# Fitting a nanobody to a ribonuclease P protein

A phenylalanine on a helix of the target offers a binder an aromatic surface, with aliphatic strand residues and polar loops nearby. The target is the ribonuclease P protein component from Cellvibrionales, and the binder is a 123-residue nanobody.

Target sequence: MPIFSFKKTQRLLNASDYKQVFDHNRVKVANSSLLILAKPADGTSSRLGLVVAKKNIPTAVQRNRIKRVARETFRKAQFNRPLDIVFLARQGADSQSVQKLTGILEKSWAKLDERCKMLYQNA

Starting nanobody: QVQLQESGGGLVQAGGSLRVSCAASGRIDDFFVVAWFRQAPGKEREFLAAMLVLDIKSYGDSVRGRFTISRDYAKNSVDLQLDGLRPEDTAVYYCAASDSVLGYRRPENYEYWGQGTQVTVSS

Modelled complex:
Amino acid sequence: MPIFSFKKTQRLLNASDYKQVFDHNRVKVANSSLLILAKPADGTSSRLGLVVAKKNIPTAVQRNRIKRVARETFRKAQFNRPLDIVFLARQGADSQSVQKLTGILEKSWAKLDERCKMLYQNA
Amino acid sequence: QVQLQESGGGLVQAGGSLRVSCAASGRIDDFFVVAWFRQAPGKEREFLAAMLVLDIKSYGDSVRGRFTISRDYAKNSVDLQLDGLRPEDTAVYYCAASDSVLGYRRPENYEYWGQGTQVTVSS
Repeated sequence: MPIFSFKKTQRLLNASDYKQVFDHNRVKVANSSLLILAKPADGTSSRLGLVVAKKNIPTAVQRNRIKRVARETFRKAQFNRPLDIVFLARQGADSQSVQKLTGILEKSWAKLDERCKMLYQNA
Repeated sequence: QVQLQESGGGLVQAGGSLRVSCAASGRIDDFFVVAWFRQAPGKEREFLAAMLVLDIKSYGDSVRGRFTISRDYAKNSVDLQLDGLRPEDTAVYYCAASDSVLGYRRPENYEYWGQGTQVTVSS
């Protein structure tokens, strides 16, 4: 039994889910390692979709490592509102240690939430 | 250095069809987005369609239902099928590619461009 599997309620399930985020993202976080896009969730819980492309992260070991860190930090993150989120790894993300990448992602989820609060506070 | 090359343009009578193709010097599948734009004389570049990561497709409103984007894995290309052509579809058709999905409908967000292929629709 996979211990680290996402529940269905925590993940984007199909191409349409991803497209909705690509088209309607209201909140973004970007740096040298990653791009995170978010929109208000369609449902009652936050959901994550991952894009970790072979072009950017050549080895499967590193792609799986990045996916694992992204999922674990997302699972622990708390958002003021439910969000539908796409995480995209950029070239060079695989050069970060697990500790560094974890820190980057924890800060990125917090920044995403802060920007989401600001957007909806003013709406 | 990545180079994009369009092909398949030409002269066609109204109501006709053409297929334009975009090939890359490297693997075209390695881009986060490959998109088609067109530019008629005196007009801005107009978004037509995009092939996004995970084979997610998106279309501009003016061409929805008439144009179809697809991958051709054998030819290493992203193609646009142009059906029901009208004289107002006359333009140079451009292929563009990016390592980011951010703002993929906007031409200024693309790093790589082909030289374009002329499509002319006679009445």

All structures and outcomes here come from computation, not from experiment. Numbering runs sequentially along each chain rather than by an antibody scheme. Mutations are always in the binder, and each variant is built on and compared with the reference, the best design so far.

## S58H + S100Y

S58 in CDR2 grazes target K19, and S100 in CDR3 grazes target L35. Is there any binding penalty from S58H + S100Y?

Prediction: Yes, a large one. No reliable pose emerges. Either ring may be too bulky for a serine's place.

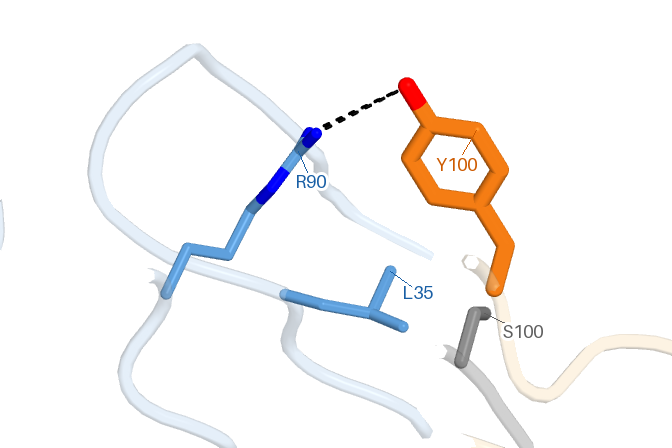
S100Y near target L35 and R90, with the old side chain gray, the new one orange and target residues blue. Each close-up shows one of several predicted models, with close polar atoms joined by dashes; the discussion ignores those that don't recur across predictions.

## F32Y + I56V + L102Y + R105S

F32 packs against target L88, and I56 against A15, Y18, K19 and F22. L102 brushes target K28 and L37, while R105 sits near the like-charged K19. Do these mutations impair binding?

Prediction: Yes, it is impaired. The pose is uncertain, so any relief of charge repulsion cannot be separated from disturbed packing.

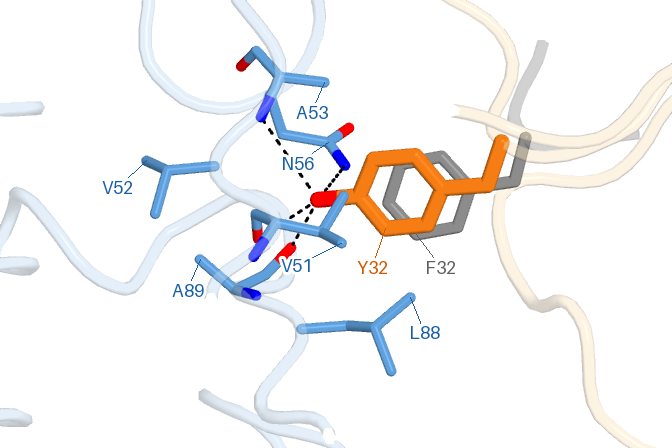
F32Y with target V51, V52, A53, N56, L88 and A89.

## V53P

V53 in CDR2 rests on target F22 and V51. Does V53P bind less or more avidly than the reference?

Prediction: Much more avidly, and it becomes the reference. Proline keeps both contacts and adds target L88, while binder D29 gains a backbone hydrogen bond to K55. The ring probably suits this hydrophobic patch and may steady the loop.

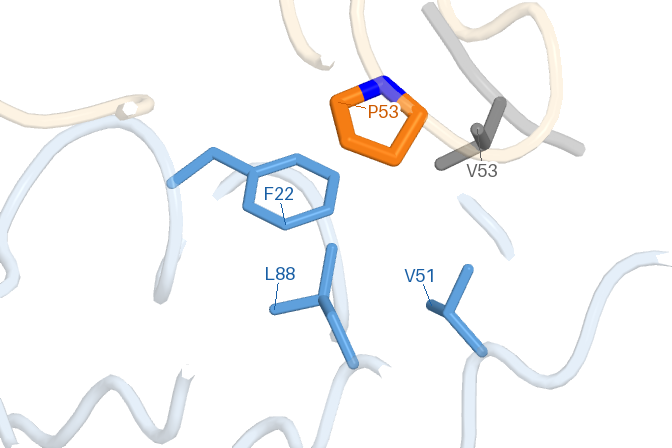
V53P with target F22, V51 and L88.

## D99W

D99 in CDR3 starts out salt-bridged to target K55, but in the present reference it only skims L35 and R90. Does D99W make the nanobody bind better?

Prediction: No, binding stays about the same, and the reference stands. Tryptophan skims the same residues, apparently finding little use for its extra surface.

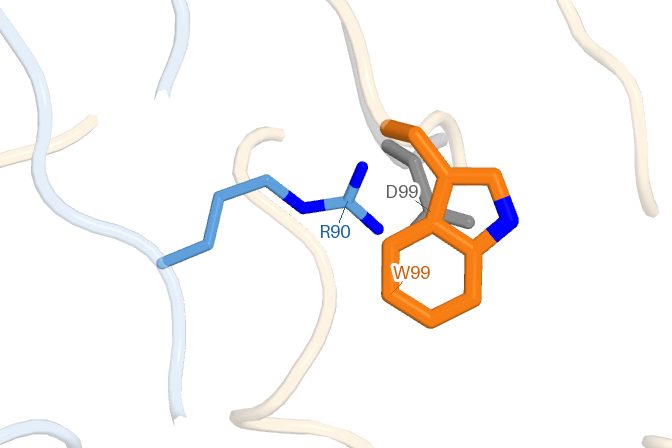
D99W beside target R90.

## S58L

S58 makes only slight contact with target K19. Does S58L enhance binding?

Prediction: No, it reduces binding sharply, leaving no dependable pose. Together with the histidine variant, this suggests a need for something small here, though the slight contact does not explain so large a loss.

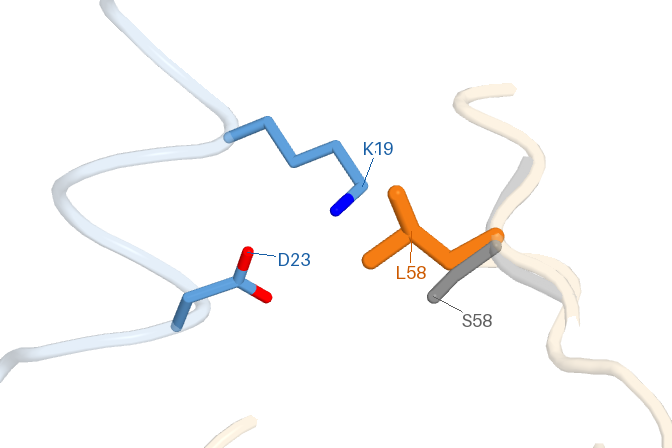
S58L, laid onto the earlier design's pose, near target K19 and D23.

## Y104K

Y104 in CDR3 packs against target D23 and hydrogen-bonds to it. Does Y104K favour or disfavour binding?

Prediction: It strongly disfavours binding, and the complex cannot be placed with confidence. Lysine could pair with aspartate in principle, but it lacks the ring's flat surface and may be repelled by nearby target K19.

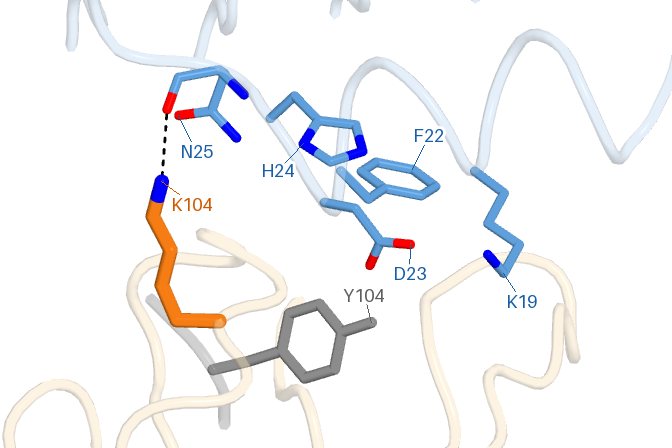
Y104K with target K19, F22, D23, H24 and N25.

## R27W + D29E + I56Y + L102S

R27 grazes target K55, which D29 engages through packing and a backbone hydrogen bond. I56 lies on the target helix, and L102 brushes N25. Do these mutations carry a binding penalty?

Prediction: Yes, a heavy one, with no trustworthy pose. Tyrosine may crowd the helix, but any of the four could contribute.

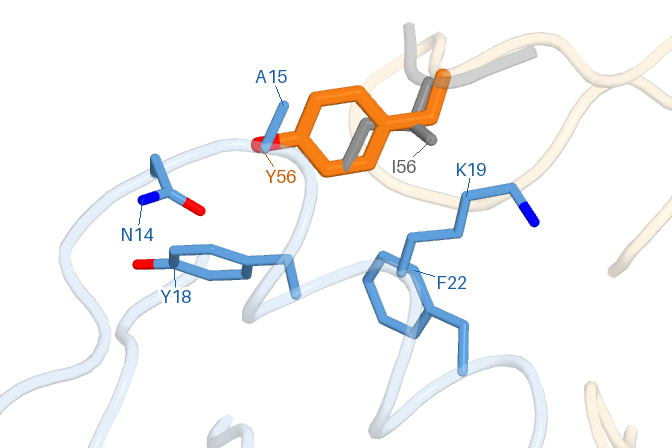
I56Y with target N14, A15, Y18, K19 and F22.

## I56L + S100Q + L102W + Y104F

I56 covers target A15, Y18, K19 and F22, and L102 brushes N25. S100 now hydrogen-bonds to target K28, as Y104 does to D23. Is binding impaired by this set?

Prediction: Yes, plainly. L56 keeps the helix contacts, W102 packs on target K28, and R105 is no longer close to K19. However, Q100 and F104 both lose their hydrogen bonds, which may outweigh those gains.

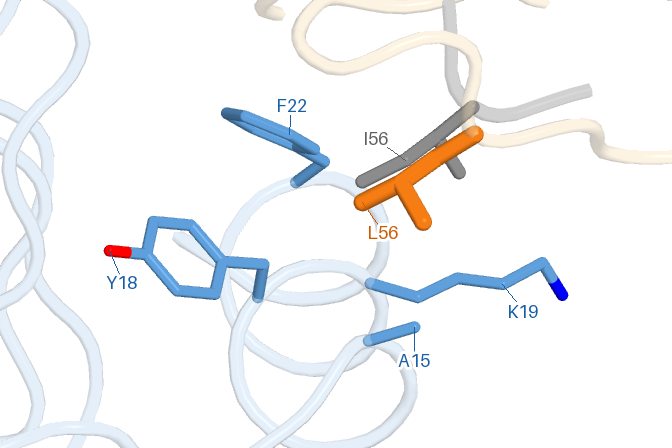
I56L with target A15, Y18, K19 and F22.

## D29S + F31L

In CDR1, D29 packs on target K55 and shares a backbone hydrogen bond with it, while F31 has no steady partner. Does D29S + F31L bind less or more avidly?

Prediction: More avidly, and both mutations enter the reference. S29 keeps the backbone bond and also packs on and hydrogen-bonds to target Q91. L31 adds a backbone bond to K55. Smaller side chains may let the loop settle closer, though neither is tested alone.

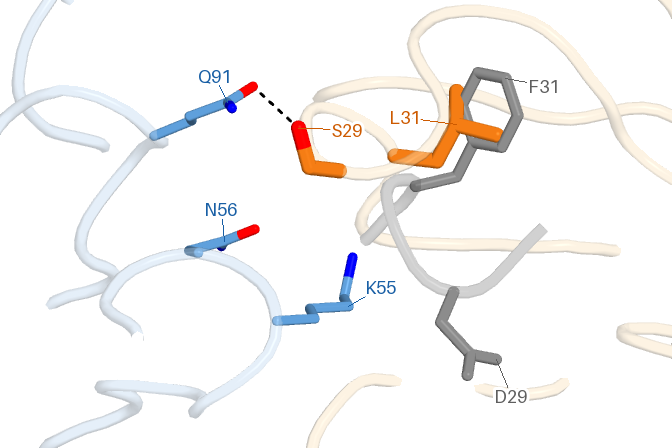
D29S and F31L near target K55, N56 and Q91, with the old binder laid onto the new pose.

## E111D

E111 in CDR3 has no lasting contact with the target. Does E111D improve binding?

Prediction: No, it stays much the same, and E111 is retained. Aspartate keeps the charge and likewise finds no partner.

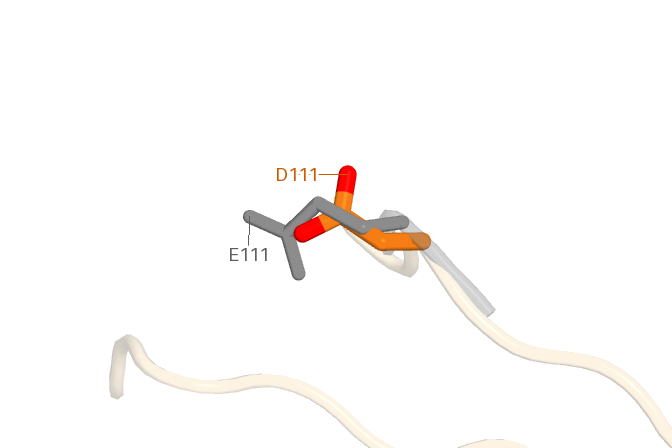
E111D, with no target residue close enough to draw.

## D30S + K57T + D99Y + L102V

D30 grazes target R90 and Q91, K57 grazes K19, and D99 grazes L35 and R90. L102 now packs on target N25 and R26. Does this variant enhance binding?

Prediction: No, binding is essentially unaltered, so the reference stays. Y99 gains a backbone hydrogen bond to target R90, but S29 loses its bond to K55, V101 loses packing on L37, and V102 makes only light contacts. These changes may cancel.

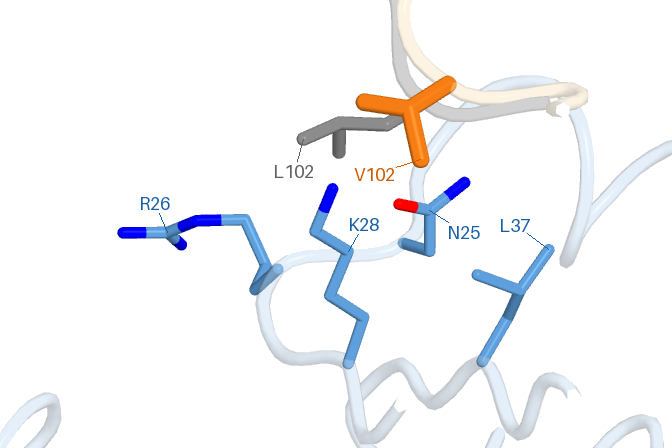
L102V with target N25, R26, K28 and L37.

## S29R + I56W

S29 hydrogen-bonds to target K55 and Q91, and I56 packs on A15, Y18 and K19. Does S29R + I56W favour or disfavour binding?

Prediction: It disfavours binding greatly, and no convincing pose remains. Arginine brings positive charge toward target K55, and tryptophan may overfill the space against the helix.

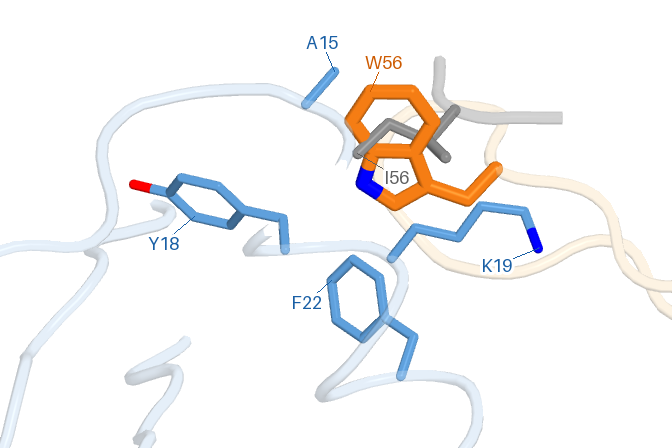
I56W with target A15, Y18, K19 and F22.

## L54V + I56W

L54 packs on target Y18 and V51, beside I56 on the helix. Is there a binding penalty from L54V + I56W?

Prediction: Yes, a severe one, and the pose is unresolved. Tryptophan is common to this variant and the previous one, which makes it the suspect, although the shorter valine could also lose packing.

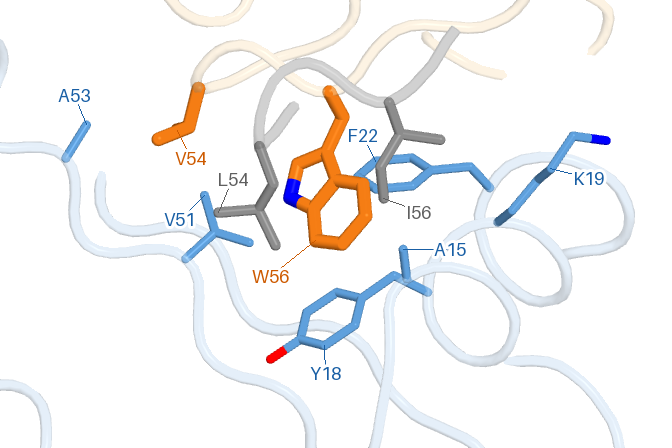
I56W and L54V with target A15, Y18, K19, F22, V51 and A53.

## S29L + F32W + L52V + L102W

S29 bonds to target K55 and Q91, and F32 packs on L35, L88 and R90. L52 rests on target F22, and L102 on N25 and R26. Is binding impaired here?

Prediction: Yes, greatly. L29 loses both hydrogen bonds, and L31 loses its bond to target K55. W32 keeps L88 but trades L35 and R90 for A89. V52 still meets F22, and W102 lies along R26, V27 and K28. Disruption of CDR1 is a plausible cause.

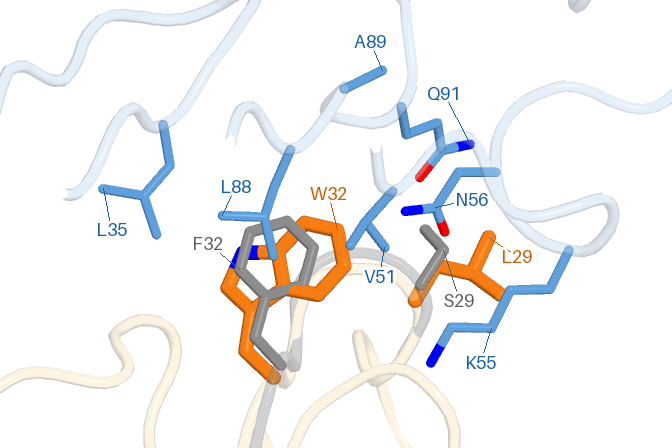
F32W and S29L with target L35, V51, K55, N56, L88, A89 and Q91.

## I28T + D30S + D99R + L102V

I28 skims target K55, D30 skims R90 and Q91, and D99 skims L35 and R90. L102 packs on target N25 and R26. Does this variant bind less or more avidly?

Prediction: More avidly, and all four mutations are carried forward. R99 makes a backbone hydrogen bond to target R90, and V102 packs on K28. L31 gains a backbone bond to target N56, and F32 packs there too.

These gains seem to outweigh the loss of the S29 bond to K55 and of V101 packing on L37, as well as framework R71 approaching the like-charged K55. D30S and L102V also appear in an earlier neutral variant, so the difference may lie with T28, R99 or keeping K57.

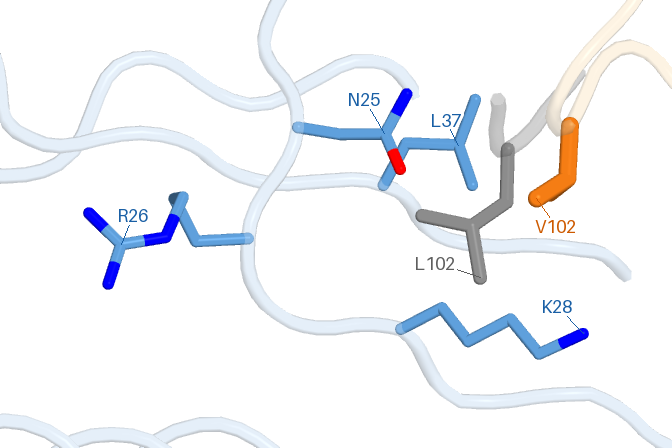
L102V with target N25, R26, K28 and L37.

## T28F + F32Y

T28 grazes target K55, while F32 nestles among L35, N56, L88, A89 and R90. Does T28F + F32Y make binding better?

Prediction: No, it is far worse. F28 still only grazes K55. Y32 hydrogen-bonds to the backbone of target A89 but retains packing only on L35 and L88, and L31 loses its bond to N56. The added bulk at either position may displace CDR1.

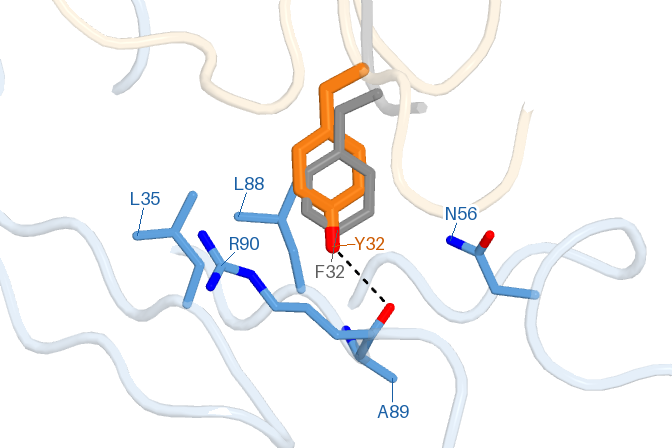
F32Y with target L35, N56, L88, A89 and R90.

## What this target wants

The best design carries I28T + D29S + D30S + F31L + V53P + D99R + L102V. It has a confidently modelled interface and is predicted to bind far better than the start.

Final nanobody: QVQLQESGGGLVQAGGSLRVSCAASGRTSSLFVVAWFRQAPGKEREFLAAMLPLDIKSYGDSVRGRFTISRDYAKNSVDLQLDGLRPEDTAVYYCAASRSVVGYRRPENYEYWGQGTQVTVSS

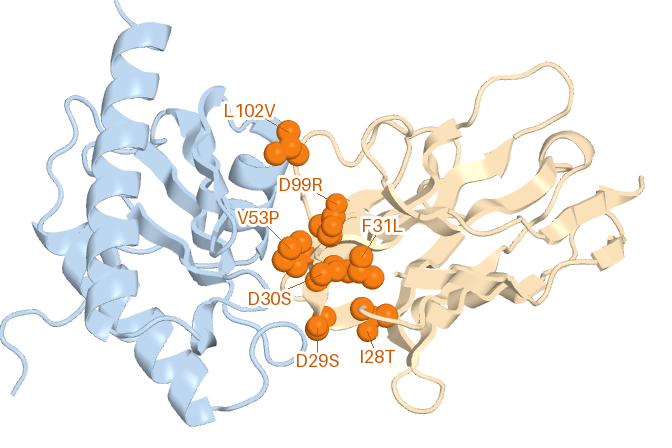
The whole final complex, with the target pale blue, the binder pale orange and side chains that differ from the start as orange spheres.

The predictions favour a compact hydrophobic CDR2. Binder L52, P53 and L54, helped by V101 in CDR3, cover the patch formed by target Y18, F22, V51 and L88. Proline at 53 is the only gain traced to a single mutation. I56 suits target A15, Y18 and K19, and every replacement fares worse, though always alongside other mutations.

In CDR1, they favour small, polar S29 against target Q91, backbone hydrogen bonds from S29 and L31 to the K55–N56 loop, and phenylalanine at 32 beside L35 and L88. In CDR3, they favour Y104, whose ring and hydroxyl both engage target D23. Position 99 tolerates varied side chains, and 111 accepts either acidic residue.

The changes to avoid, by the same predictions, are leucine at 58 and lysine at 104, and probably larger aromatics at 32 and 56 or bulky residues at 29.